Designing an antibody Fv against cortexillin-1

The target is the calponin-homology domain of cortexillin-1 from Dictyostelium discoideum.

Target sequence (residues unprefixed): IVQEKAFTAWVNSVLDKRGEKISDVGKDLSDGVKLIFFLELISSKKFNKKYDFEPKARINMIQNVALALKFLDEELKIKVQGIGSEDFVDNNKKMILGFLWTLYRKYR

Starting Fv (heavy chain H: and light chain L:, each numbered sequentially): VH: QITLKESGPTLVKPTQTLTLTCTFSGFSLSELLIMVSWIRQPPGKALEWLASIDPNDEKDYNPSLKSRLTVTKDTSKNQVVLTMTNMDPVDTATYYCARAVMILIDYWGQGTLVTVSS VL: DIQMTQSPSSLSTSVGDRVTITCRASQDINSKLAWYQQKPGKAPKLLIYDATSLQSGVASRFSGSGSGTDFTFTISSLQPEDVATYFCQQYKSLPFTFGQGTKLEIK

Every structure and effect on binding here is computed, and none is measured.

Q: In CDR-H3, H:M102 lies against target A6, F7, W10 and Y104, with a backbone hydrogen bond to Y104, which L:K32 in CDR-L1 only grazes. Do H:M102K and L:K32L together leave binding intact?

A: No, they are predicted to impair it, and the starting design remains the current lead. No reliable complex emerges. A charge among aromatic side chains is plausibly costly, but neither substitution is tested alone.

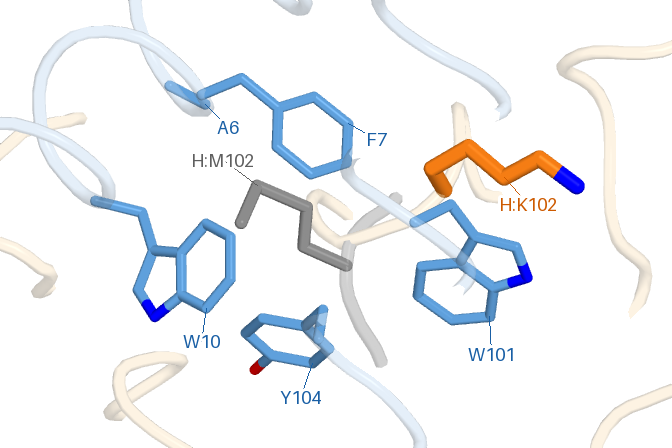
H:M102K, with the old side chain in gray, the new one in orange, and target A6, F7, W10, W101 and Y104 in blue. Each close-up shows one of several predicted models, with close polar atoms joined by dashes; only those that persist from model to model count as bonds in the text.

Q: H:I103 in CDR-H3 touches target W101, Y104 and R108. Is the H:I103V variant likely to gain or lose affinity?

A: It is predicted to lose a great deal, and its placement on the target becomes uncertain. Valine is just one carbon smaller, so the starting interface may depend on isoleucine's full reach.

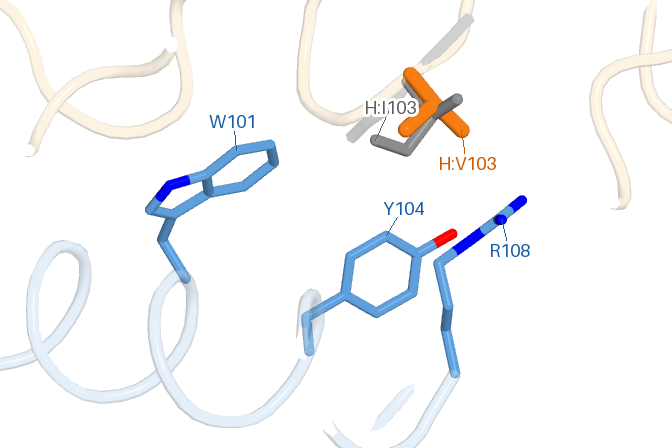
H:I103V overlaid on the earlier pose, with target W101, Y104 and R108.

Q: H:L33 in CDR-H1 rests on target L97 and G98 and makes a backbone hydrogen bond to Q3, while H:M102 meets A6, F7, W10 and Y104. How does a variant with H:L33G and H:M102F compare with the current lead?

A: It outperforms it in predicted affinity, and both substitutions are carried forward. H:F102 keeps methionine's neighbors and adds W101, though the backbone bond to Y104 goes. H:G33 only brushes F7 and W101, while the adjacent H:L32 takes over the Q3 bond and reaches L97 and W101. H:P55 leaves W101, and H:I103 leaves W101 and R108.

The ring probably suits this aromatic patch, and glycine may let CDR-H1 settle differently, but their contributions cannot be separated here.

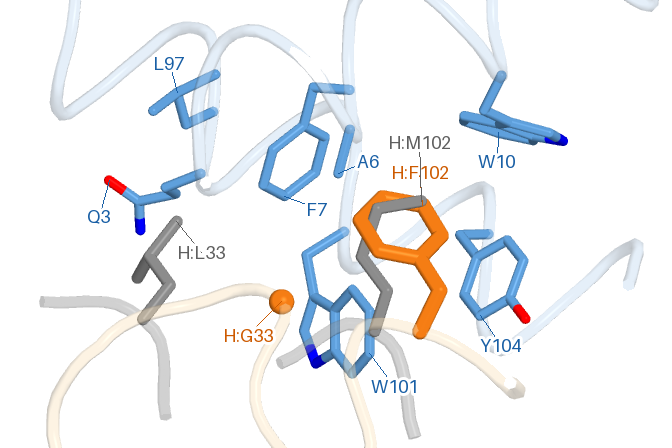
H:L33G and H:M102F with target Q3, A6, F7, W10, L97, W101 and Y104.

Q: Suppose H:G33I were introduced where that glycine skims target F7 and W101. What would happen to binding?

A: It is predicted to weaken sharply, with no dependable bound arrangement, so glycine stays. The loop may now lack room for a branched side chain, or need a backbone shape that glycine adopts more easily.

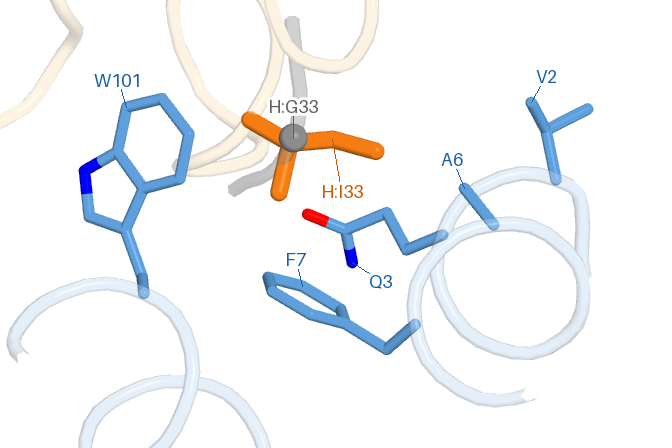
H:G33I with target V2, Q3, A6, F7 and W101.

Q: H:D60 in CDR-H2 forms salt bridges with target R105 and R108. Is H:D60N enhancing, neutral or detrimental?

A: Strongly detrimental in the prediction, which cannot place the variant with confidence. Asparagine is about the size of aspartate but uncharged, suggesting that the negative charge is what matters beside these arginines.

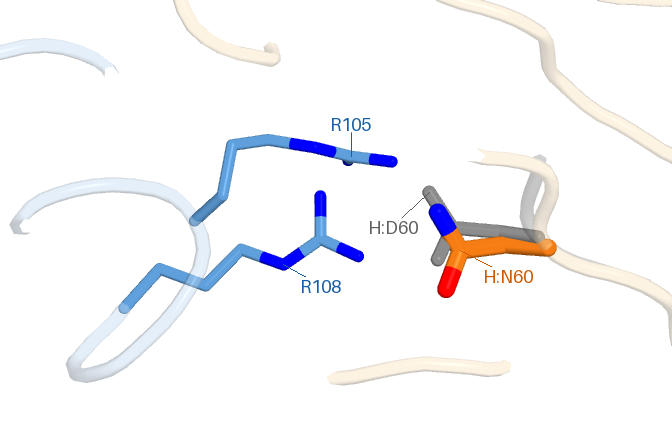
H:D60N overlaid on the earlier pose, with target R105 and R108.

Q: H:L32 contacts target F7, L97 and W101 and has a backbone hydrogen bond to Q3. H:D54 in CDR-H2 lies against W101, hydrogen bonds to it and pairs with the charge of R105. Do H:L32V and H:D54Q leave binding intact?

A: No, predicted binding suffers badly, and no trustworthy structure results. Valine shortens a hydrophobic side chain and glutamine removes a charge facing R105, so either or both could be responsible.

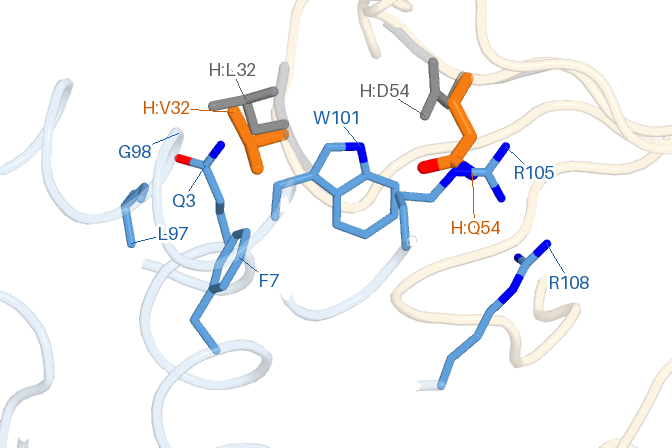
H:L32V and H:D54Q overlaid on the earlier pose, with target Q3, F7, L97, W101 and R105.

Q: Take the same leucine, with its contacts to target Q3, F7, L97 and W101. Is H:L32N likely to gain or lose affinity?

A: It is predicted to gain, and becomes the current lead. H:N32 sits against L97, G98 and W101, giving up F7 and the Q3 bond. Q3 instead hydrogen bonds to H:E31 and touches H:I34, while H:I103 parts from Y104. A polar residue is no obvious match for this hydrophobic surface, so the benefit may come from the loop's new hold on Q3.

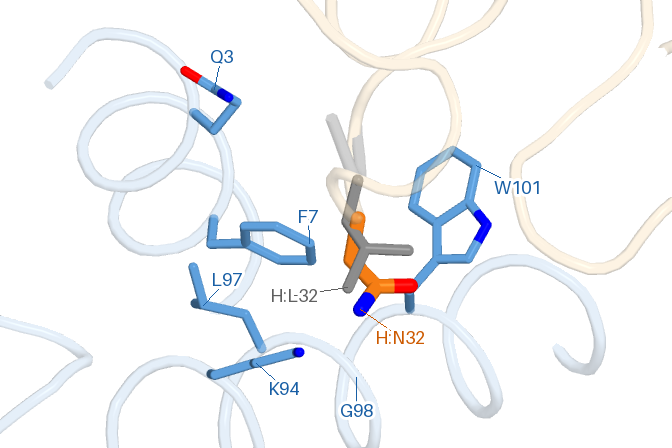
H:L32N with target Q3, F7, K94, L97, G98 and W101.

Q: With H:N32 lying on target L97, G98 and W101, how does the H:N32M variant compare with the current lead?

A: It comes out ahead in predicted affinity and is carried forward. H:M32 retains those contacts and recovers F7. A flexible, nonpolar chain can probably follow the helix surface closely where G98, lacking a side chain, leaves room.

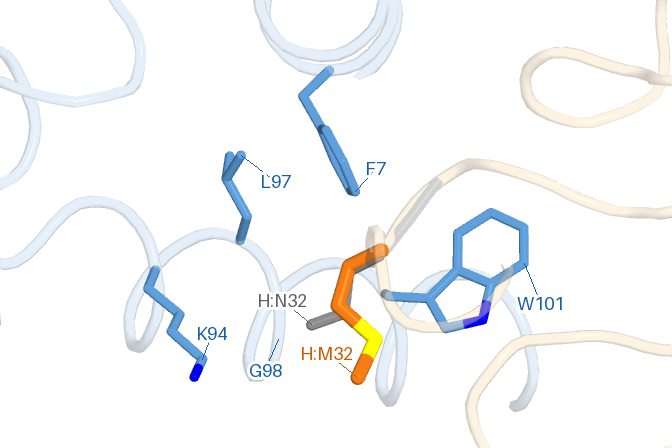
H:N32M with target F7, K94, L97, G98 and W101.

Q: H:F102 nestles among target A6, F7, W10, W101 and Y104. Suppose H:F102I were introduced: what would happen to binding?

A: It is expected to weaken, so phenylalanine stays. H:I102 loses W10 while keeping the other neighbors, and H:V101 picks up Q3. Isoleucine is hydrophobic too, but seems unable to span the patch as the ring does.

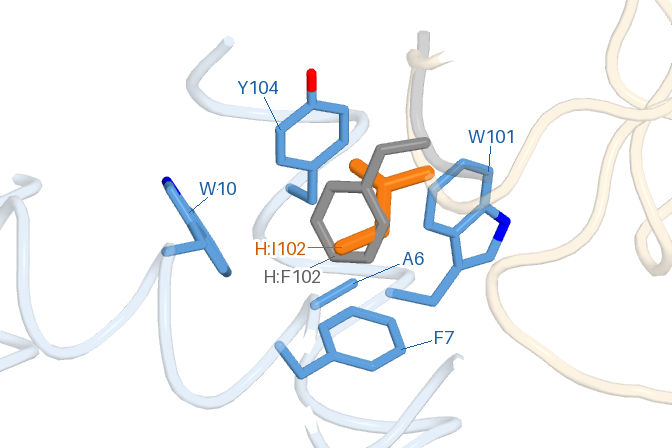
H:F102I with target A6, F7, W10, W101 and Y104.

Q: L:L94 in CDR-L3 makes only glancing contact with target R108. Is L:L94Y enhancing, neutral or detrimental?

A: About neutral, as modelled, and it is not kept. L:Y94 does settle against R108, but a contact with this loop residue at the end of the target sequence may be too peripheral to add much.

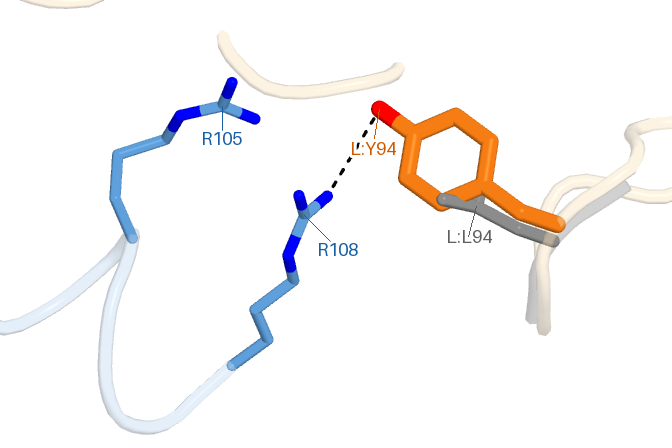
L:L94Y with target R105 and R108.

Q: H:I34 in CDR-H1 leans on target Q3. Does H:I34N leave binding intact?

A: No, it lowers predicted affinity, although H:N34 still touches Q3 and adds a hydrogen bond to it. That bond may not repay the cost of stripping water from the amide, or isoleucine may better support the loop.

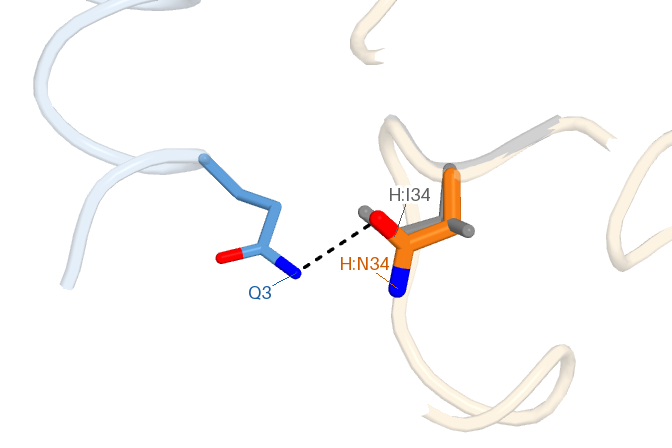
H:I34N with target Q3.

Q: H:F102 spans target A6, F7, W10, W101 and Y104, whereas H:I105, also in CDR-H3, has no consistent target contact. Is a variant with H:F102I and H:I105F likely to gain or lose affinity?

A: A large loss is predicted. H:I102 again misses W10, H:F105 finds no stable partner on the target, and H:I103 regains Y104. The drop exceeds that of H:F102I alone, which suggests an added cost from H:I105F that the contacts do not explain.

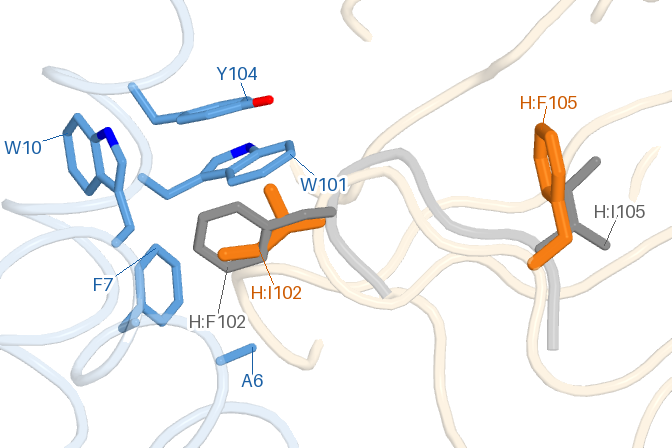
H:F102I and H:I105F with target A6, F7, W10, W101 and Y104.

Q: H:M32 covers target F7, L97, G98 and W101, and H:F102 covers A6 and the aromatic patch. How does a variant with H:M32I and H:F102M compare with the current lead?

A: It falls short in predicted affinity. Both new residues keep their predecessors' partners, H:I32 adds K94, and H:V101 meets Q3, so lost partners cannot account for the result. The fit may be poorer at either position or both.

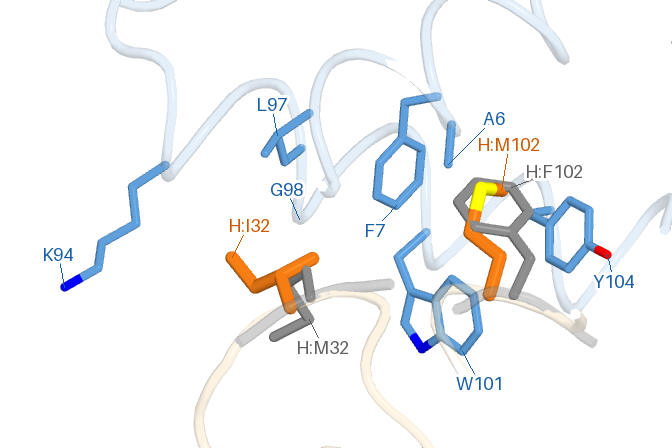
H:M32I and H:F102M with target A6, F7, K94, L97, G98, W101 and Y104.

Q: In CDR-H1, H:E31 hydrogen bonds to target Q3, and H:G33 lightly touches F7 and W101. Suppose H:E31L and H:G33L were introduced: what would happen to binding?

A: It is predicted to weaken greatly, leaving no convincing complex. A leucine side chain cannot make the Q3 bond, and bulk at H:33 may disturb the loop, as suspected for H:G33I. The share of each is unknown.

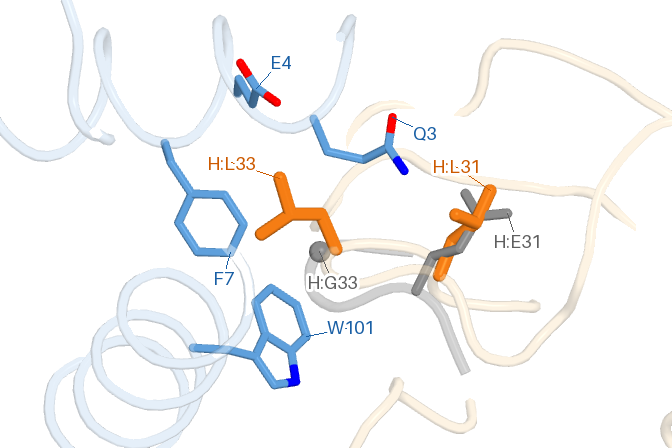
H:E31L and H:G33L overlaid on the earlier pose, with target Q3, E4, F7 and W101.

Q: Consider H:F102 again, set against target A6, F7, W10, W101 and Y104. Is H:F102V enhancing, neutral or detrimental?

A: Severely detrimental to computed affinity, so the current lead stands. H:V102 holds A6, F7 and Y104 but loses W10 and W101, while H:V101 gains Q3. From phenylalanine to isoleucine to valine, predictions worsen as the tryptophan contacts disappear, suggesting that reach matters here.

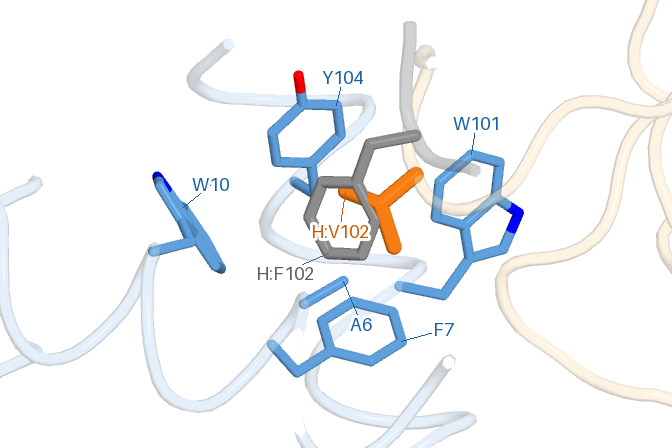
H:F102V with target A6, F7, W10, W101 and Y104.

The best design overall is the one reached with H:N32M, which differs from the start by H:L32M, H:L33G and H:M102F. Its interface is confidently modelled, and it is predicted to bind far better than the starting Fv.

Final sequence: VH: QITLKESGPTLVKPTQTLTLTCTFSGFSLSEMGIMVSWIRQPPGKALEWLASIDPNDEKDYNPSLKSRLTVTKDTSKNQVVLTMTNMDPVDTATYYCARAVFILIDYWGQGTLVTVSS VL: DIQMTQSPSSLSTSVGDRVTITCRASQDINSKLAWYQQKPGKAPKLLIYDATSLQSGVASRFSGSGSGTDFTFTISSLQPEDVATYFCQQYKSLPFTFGQGTKLEIK

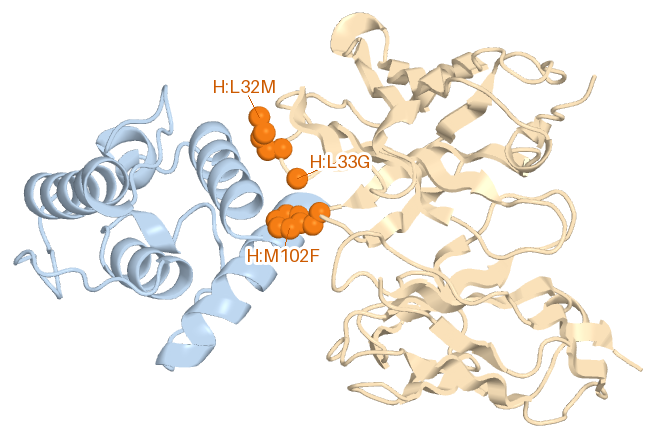
The whole final complex, with the target in pale blue, the binder in pale orange and side chains that differ from the start as orange spheres.

For this target, the predictions favor heavy chain loops that cover the hydrophobic helical face around F7 and W101. They prefer an aromatic ring at H:102 that also reaches A6, W10 and Y104, and a flexible methionine at H:32 over L97 and G98, with glycine beside it at H:33. H:M35 also lies on W101, though it is never varied.

Around that core, they favor acidic residues facing R105 at H:54, H:58 and H:60, of which only H:D60 is tested alone. Target Q3 is held by a hydrogen bond from H:E31 and nonpolar contact from H:I34.

They argue against bulk at H:33, short branched side chains at H:102, and asparagine at H:34 or H:60. Shortening H:I103 is costly in the starting design, and paired substitutions cast doubt on lysine at H:102 and phenylalanine at H:105. An added contact alone is a poor guide, since neither L:Y94 on R108 nor the hydrogen bond from H:N34 to Q3 improves predicted binding.